Designing a minibinder against a Pseudomonas NUDIX domain-containing protein

The target is a NUDIX domain-containing protein from Pseudomonas: MHTKISADTSAPLDAGFEVVAGVLTHRGRLGLFRRSALVSGNVGQWHCITGFLPAGADPLNHVLLEIQEELGISASNLLQGSAAIVNMHDHHGNCWCVHAFHFESMTESVELNWENDGACWVFEDQLESLPTVNWLSKLMCQLPSATYR

The starting binder is: MLEKVKKARELALKAVEENVKDPELKELAKAFAVSYLGGQYAFDLQDDDEAYKYAVENLLEYREKGRKLVLKNLELSLASRKMAKEIIRKVNAQ

Computed backbone of the complex, before any changes:
């Protein structure tokens, strides 16, 4: 799988498989959330906030909606950092267009909905001790503002 | 997981049929809901080939219709997503 930082691409070109991803930091720590038994895959693995982009929705507005729904953090408590479009091929050969955003959160307090059953804020060296989804590190590499200590 | 995706589609279509009276909006809401649940399941189920394939069929079957009409009906698209997301939760809990 090959990822690019390039913003040279137009709207998603390969079948319109689009998702948003929100990577949150707070004072040098990465926000991670554990996928609950009620989600459809990667149950119990730690991830950043993701969601399928519904038809017509603006990626930034939608990732803010997902953060509000899943974590209870309002957009007014988020400062936008870097953003990138990351193309990821799945093992079926379909290309997913990931609209990735970093936000610095003014709070670490969350109110989880049903999609996540755990939350933690970790330094990057603590990441190795957590079972994370396999695409998380690739996504973070494309968001330089999210790799602060 | 195939049977859960089939059940989610069934319940989404039924919910739209029961709650949306205007025939044009009904067909649009069905398209939005089915494409959303197809996309969300396909993103999550990449290791279940049969369920993934069915989820992608749902995404692609309605995608073009939903895209053309979404510029007029973003609120309906988001409402259909909210309903479909709750159905996914309920089905996955079974």
């Amino acid at each position: 799988m090959h990822t690019k930082i390039s913003a040279d691409t137009s709207a998603p070109l390969d079948a319109g498989f689009e998702v948003v991803a929100g990577v949150l930091t707070h004072r040098g720590r990465l926000g991670l959330f554990r996928r609950s038994a009620l989600v459809s895959g990667n149950v119990g693995q730690w991830h950043c906030i993701t969601g399928f982009l519904p038809a017509g929705a603006d990626p930034l507005n939608h990732v803010l909606l997902e953060i509000q729904e899943e974590l209870g953090i309002s957009a007014s408590n988020l400062l936008q950092g870097s953003a990138a479009i990351v193309n990821m091929h799945d093992h079926h050969g379909n290309c997913w267009c990931v609209h990735a955003f970093h936000f610095e959160s003014m709070t670490e307090s969350v109110e989880l909905n049903w999609e996540n059953d755990g939350a933690c804020w970790v330094f990057e060296d603590q990441l190795e001790s957590l079972p994370t989804v396999n695409w998380l590190s690739k996504l973070m590499c494309q968001l330089p503002s999210a790799t602060y200590r | 997981m195939l049977e859960k995706v089939k059940k989610a589609r069934e319940l989404a279509l039924k919910a739209v049929e029961e709650n949306v009276k205007d025939p044009e909006l009904k067909e649009l809401a069905k398209a939005f809901a089915v494409s959303y649940l197809g996309g969300q399941y396909a993103f999550d189920l990449q290791d279940d080939d049969e369920a993934y394939k069915y989820a992608v069929e749902n995404l692609l079957e309605y995608r073009e219709k939903g895209r053309k009409l979404v510029l007029k009906n973003l609120e309906l698209s988001l409402a259909s997503r909210k309903m479909a997301k709750e159905i996914i939760r309920k089905v996955n809990a079974q």

All structures here are predicted, and every binding outcome is computed from them rather than measured.

The first variant pairs p.Tyr41Arg with p.Arg63Lys, and in the prediction it seems to hurt binding badly. In the starting design, the current lead, Tyr41 rests against target Ser40 and Arg63 hydrogen-bonds to the backbone of target Ala15. The variant has no reliable bound structure. Losing an aromatic ring or shortening the arginine's reach could each matter.

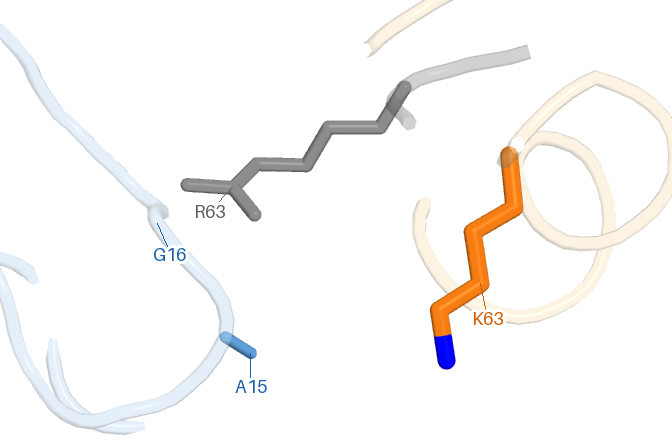
p.Arg63Lys is overlaid on the earlier pose near target Ala15 and Gly16, with the old side chain gray, the new one orange and target residues blue. Throughout, dashed lines are the polar contacts of just the one model drawn; a bond that most other predictions lack is treated as absent in the text.

The p.Gln46Arg variant is predicted to bind worse. Gln46, in a binder loop, lies against target Asp90 and uses its backbone to hydrogen-bond with target His91 and His92. Arginine keeps only the His92 bond and forms no salt bridge with Asp90, so the longer side chain probably fits poorly.

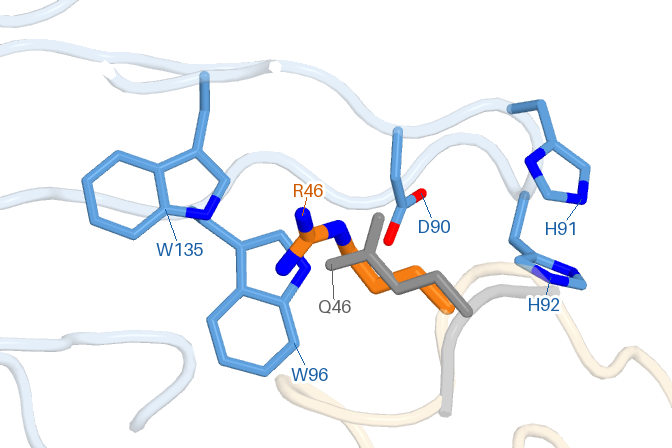
p.Gln46Arg is shown with target Asp90, His91 and His92.

For p.Phe43Ile, the computed call is unfavorable. Phe43, on the binder's second helix, sits against target Val19 and Trp96. Isoleucine keeps both and adds target Phe52, but a flat ring may cover this hydrophobic patch better than a branched side chain.

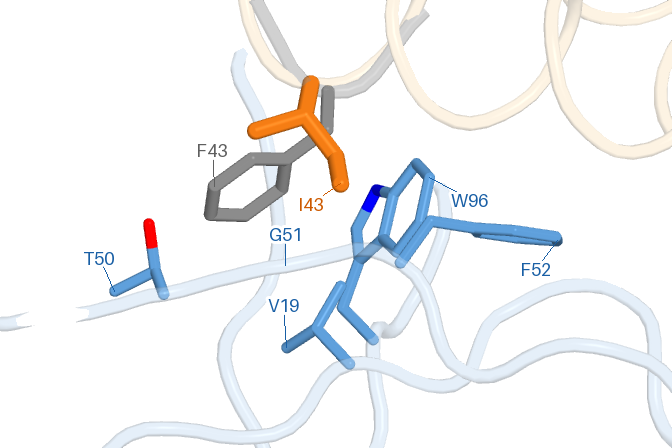
p.Phe43Ile is shown with target Val19, Phe52 and Trp96.

The variant with p.Ala42Gly and p.Phe43Thr is expected to be a much weaker binder than the current lead. Both original residues touch target Trp96, and the variant cannot be placed with confidence. Both replacements remove hydrophobic surface, and glycine may also loosen the helix.

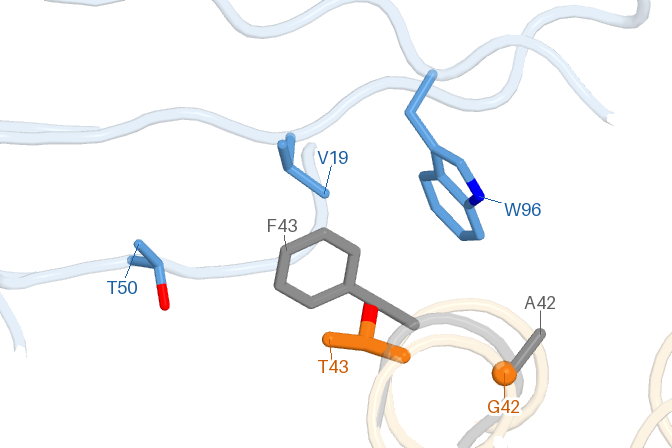
p.Ala42Gly and p.Phe43Thr are overlaid on the earlier pose beside target Val19, Thr50 and Trp96.

p.Asp47Asn is strongly unfavorable for predicted binding. This loop aspartate only grazes target His91, yet swapping it for its neutral amide leaves no dependable model of the complex. The contacts do not explain so large an effect.

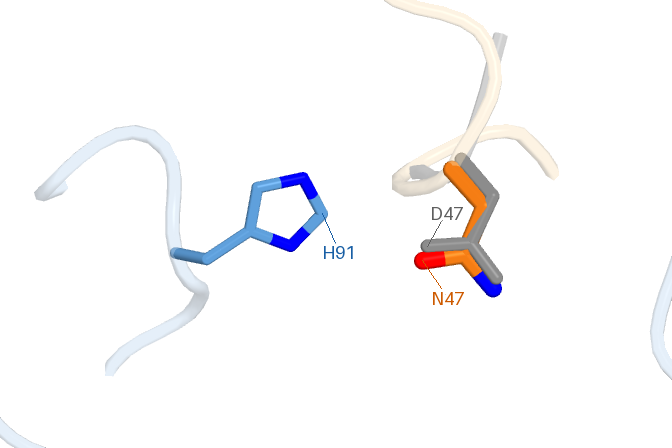
p.Asp47Asn is shown near target His91.

Applied to this binder, p.Leu59Phe is predicted to be detrimental. Leu59, on the third helix, nestles against target Phe17 and Phe52. Phenylalanine keeps both and reaches target Ala15, and a few contacts appear elsewhere, but binder Gln40 loses its packing and backbone hydrogen bond with target Phe52. The larger ring may be nudging the interface out of position.

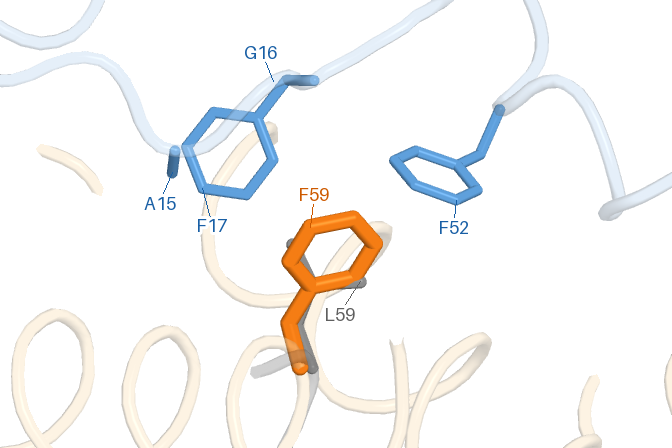
p.Leu59Phe is shown with target Ala15, Phe17 and Phe52.

Together, p.Tyr41Arg and p.Leu45Phe seem to hurt modelled binding severely. Tyr41 and Leu45 both lean on target Ser40, and no trustworthy complex emerges once they change. Arg41 has now appeared in two such variants, which makes it suspect, though it is never tested alone.

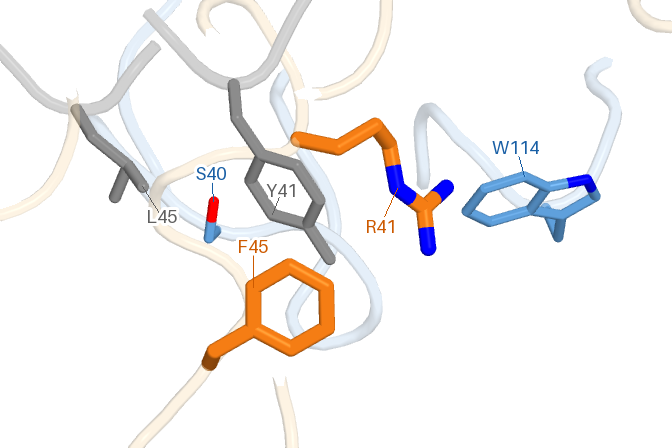
p.Tyr41Arg and p.Leu45Phe are shown with target Ser40 and Trp114.

The variant combining p.Gln40Ile, p.Phe43Tyr, p.Val70Asn and p.Leu78Phe is predicted to bind better, and all four replacements enter the current lead. Tyr43 keeps the aromatic contact with target Val19 and Trp96. Ile40 gives up the hydrogen bond to target Phe52 and hardly reaches it. Asn70 loses valine's contact with target Ala55 and Gly56, and Phe78 has no steady partner where leucine brushed target Pro54. Binder Tyr36 now meets Pro54, while binder Ser77 and Arg81 lose contacts in that loop. These mostly subtractive changes do not explain the gain, and no single replacement can claim it.

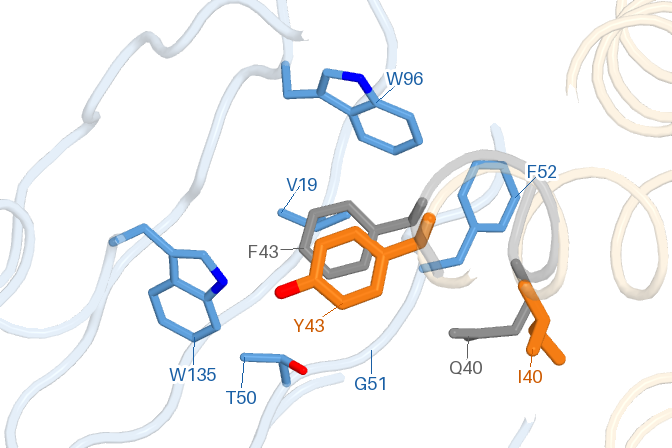
p.Phe43Tyr and p.Gln40Ile are shown with target Val19, Phe52 and Trp96.

For p.Leu45Val with p.Arg89Lys, the computed call is strongly unfavorable. Leu45 touches target Ser40, and Arg89, on the fourth helix, lies against target Trp114. The variant's position on the target is uncertain. Both new side chains are shorter and may fall short of their partners.

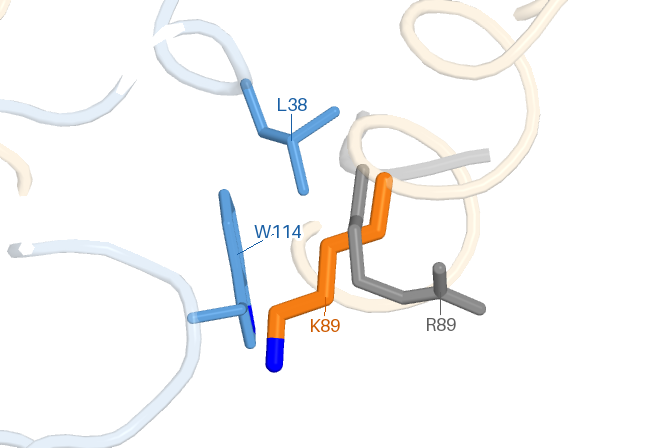
p.Arg89Lys is overlaid on the earlier pose near target Leu38 and Trp114.

The variant with p.Tyr43Leu and p.Gln46Pro is expected to be far weaker than the current lead, and it yields no convincing complex. Leucine removes the ring facing target Val19 and Trp96. Proline constrains the loop and lacks a backbone NH, which could disrupt the hydrogen bond to target His92. Either might be responsible.

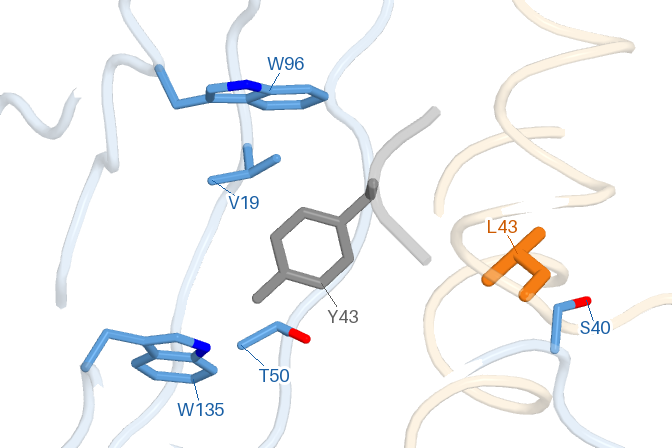
p.Tyr43Leu is overlaid on the earlier pose among target Val19, Thr50, Trp96 and Trp135.

p.Tyr43Trp is highly favorable for predicted binding and joins the current lead. Tryptophan retains tyrosine's contacts with target Val19 and Trp96, extends to target Trp135 and hydrogen-bonds to target Thr50. Its double ring appears to fill the site more completely while offering an NH to a polar neighbor. This replacement comes alone, so the gain belongs to it.

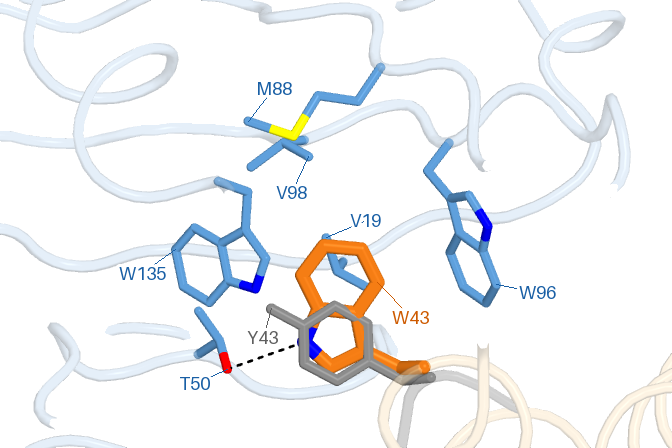
p.Tyr43Trp is shown with target Val19, Thr50, Trp96 and Trp135.

Applied together, p.Ile40Gln and p.Asn70Val are predicted to be beneficial, and both are carried forward. They restore two starting residues. Gln40 again lies against target Phe52 and hydrogen-bonds to its backbone, which an isoleucine side chain cannot do. Val70 touches target Gly56, whereas Asn70 had settled against Ala55 in the preceding lead. Binder Phe32 and Arg63 also pick up target Pro54 and Ala55, respectively. The recovered hydrogen bond is a plausible contributor, but its share is unknown.

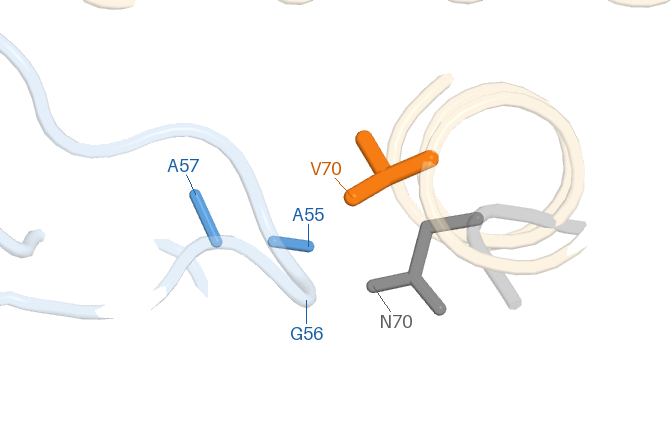
p.Asn70Val is shown with target Ala55, Gly56 and Ala57.

p.Asp47Phe seems not to matter for predicted binding, so the current lead keeps aspartate. The ring makes fuller contact with target His91 to no evident benefit. Since phenylalanine is also uncharged, loss of charge alone is a poor explanation for the earlier asparagine result.

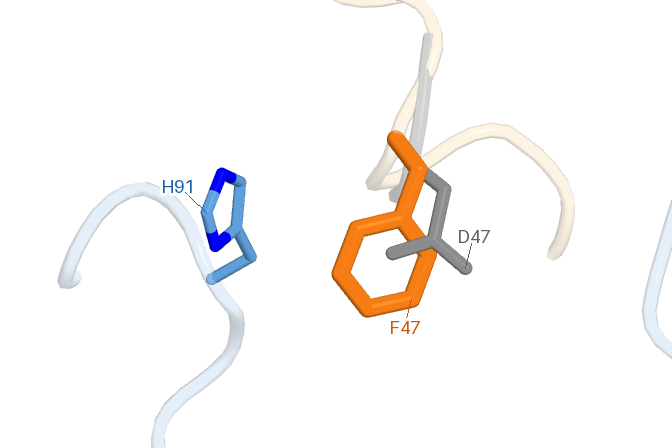
p.Asp47Phe is shown beside target His91.

The variant with p.Leu60Met and p.Arg89Met is predicted to bind much worse. Met60 only skims target Phe17, where leucine sat firmly, while Met89 preserves arginine's contact with target Trp114. Despite some gains elsewhere, binder Phe32 and Tyr36 lose target Pro54, and binder Arg63 loses target Ala55. Looser packing on that side may be the cost, although the two replacements cannot be separated.

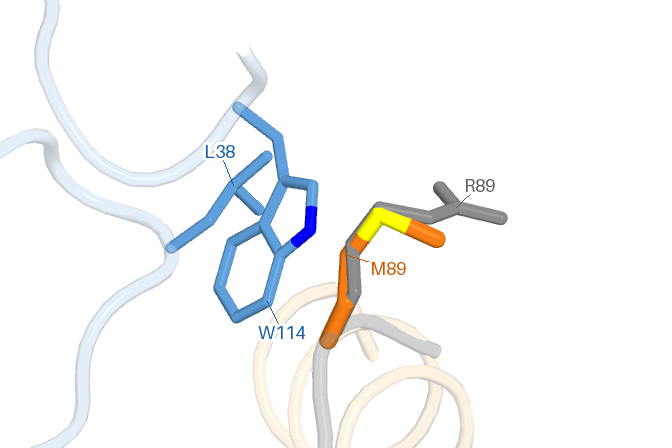
p.Arg89Met is shown with target Leu38 and Trp114.

For p.Arg63Ile, the computed call is strongly unfavorable. In the current lead, Arg63 stretches across target Ala15, Gly16 and Ala55, and with isoleucine the model finds no clear binding arrangement. A short, branched side chain probably cannot span these two target loops.

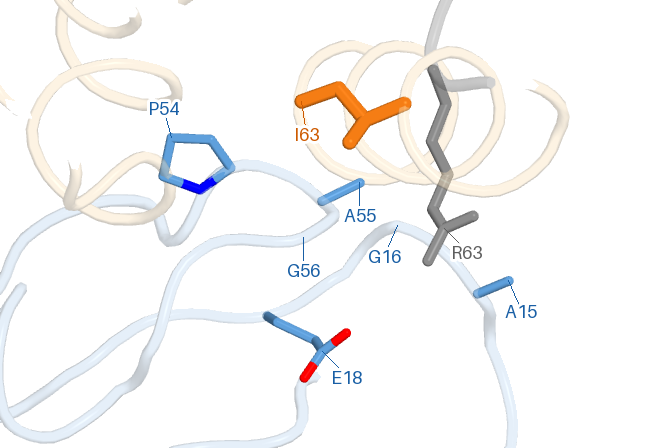
p.Arg63Ile is overlaid on the earlier pose near target Ala15, Gly16 and Ala55.

The p.Lys85Val variant is expected to bind about as well as the current lead and is not adopted. Lys85, on the fourth helix, forms salt bridges with target Glu66, Glu69, Glu70 and Glu115. Valine trades them all for contact with target Trp114. The new packing may compensate, or the salt bridges may gain little over leaving those charges in water.

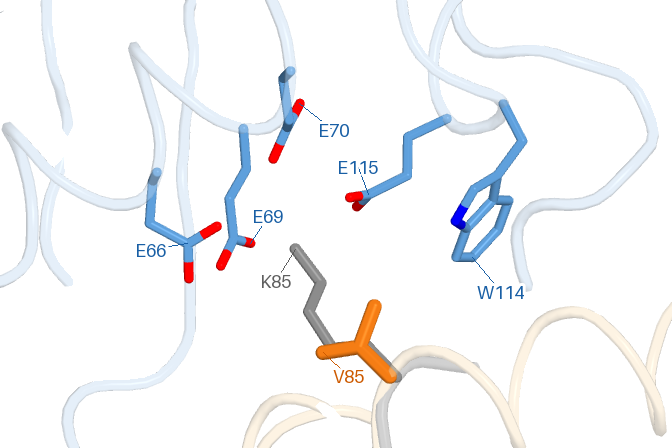
p.Lys85Val is shown with target Glu66, Glu69, Glu70, Trp114 and Glu115.

p.Asp44Glu with p.Gln46His is very unfavorable for predicted binding. Glu44 keeps aspartate's salt bridge to target Arg35 and adds hydrogen bonds to target Ser40. His46, however, loses glutamine's contact with target Asp90 and its backbone bonds to target His91 and His92. The binder's contacts from Phe32, Tyr36 and Arg63 to target Pro54 and Ala55 also go. The losses at position 46 echo the arginine variant, but Glu44 may share the blame.

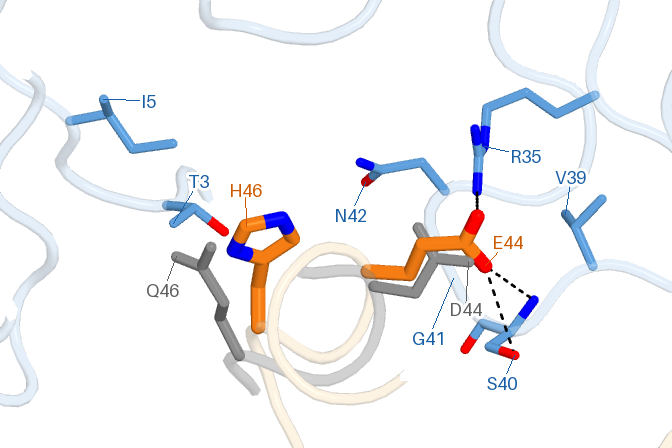
p.Asp44Glu and p.Gln46His are shown with target Arg35, Ser40 and Asn42.

The best design overall is the lead that emerged from restoring Gln40 and Val70. It differs from the start only by p.Phe43Trp and p.Leu78Phe, and is predicted to bind far better, with a confidently modelled interface. Phe78 is never tested alone, so its contribution is unknown.

Its sequence is: MLEKVKKARELALKAVEENVKDPELKELAKAFAVSYLGGQYAWDLQDDDEAYKYAVENLLEYREKGRKLVLKNLELSFASRKMAKEIIRKVNAQ

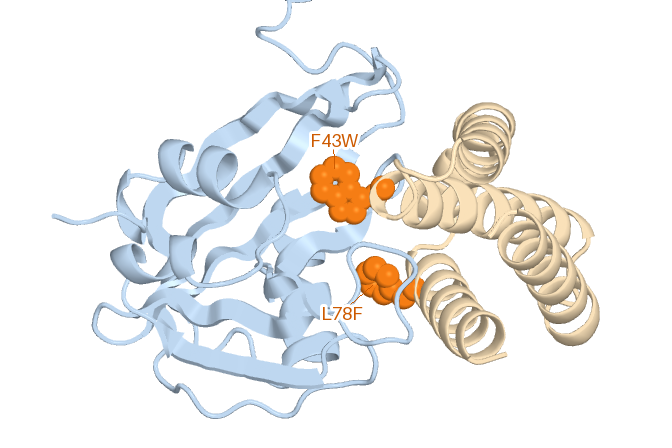
The final complex is shown with the target pale blue, the binder pale orange and the side chains that differ from the start as orange spheres.

Above all, the predictions favor a large aromatic at binder position 43, best of all a tryptophan that packs with target Val19, Trp96 and Trp135 and hydrogen-bonds to Thr50. Around it they favor Gln46 against the target's Asp90 to His92 stretch, Leu59 against target Phe17 and Phe52, and a long Arg63 reaching target Ala15, Gly16 and Ala55. Evidence from combined replacements also supports Gln40 for its bond to target Phe52, Leu60 on target Phe17, Ala42 on target Trp96, Arg89 on target Trp114, and Tyr41, Asp44 and Leu45 around target Ser40. Binder Tyr52 hydrogen-bonds to target Asp90 and Asn94, and Arg81 pairs with target Glu66 and Glu69, though neither is tested.

The predictions argue against smaller, nonaromatic residues at binder position 43, phenylalanine at 59, isoleucine at 63, asparagine at 47 and any of the tried substitutes for Gln46. They tolerate Phe47 and Val85 without rewarding either. Extra contacts alone do not reliably help here, and the clearest modelled gain comes from filling the aromatic site while keeping the contacts already there.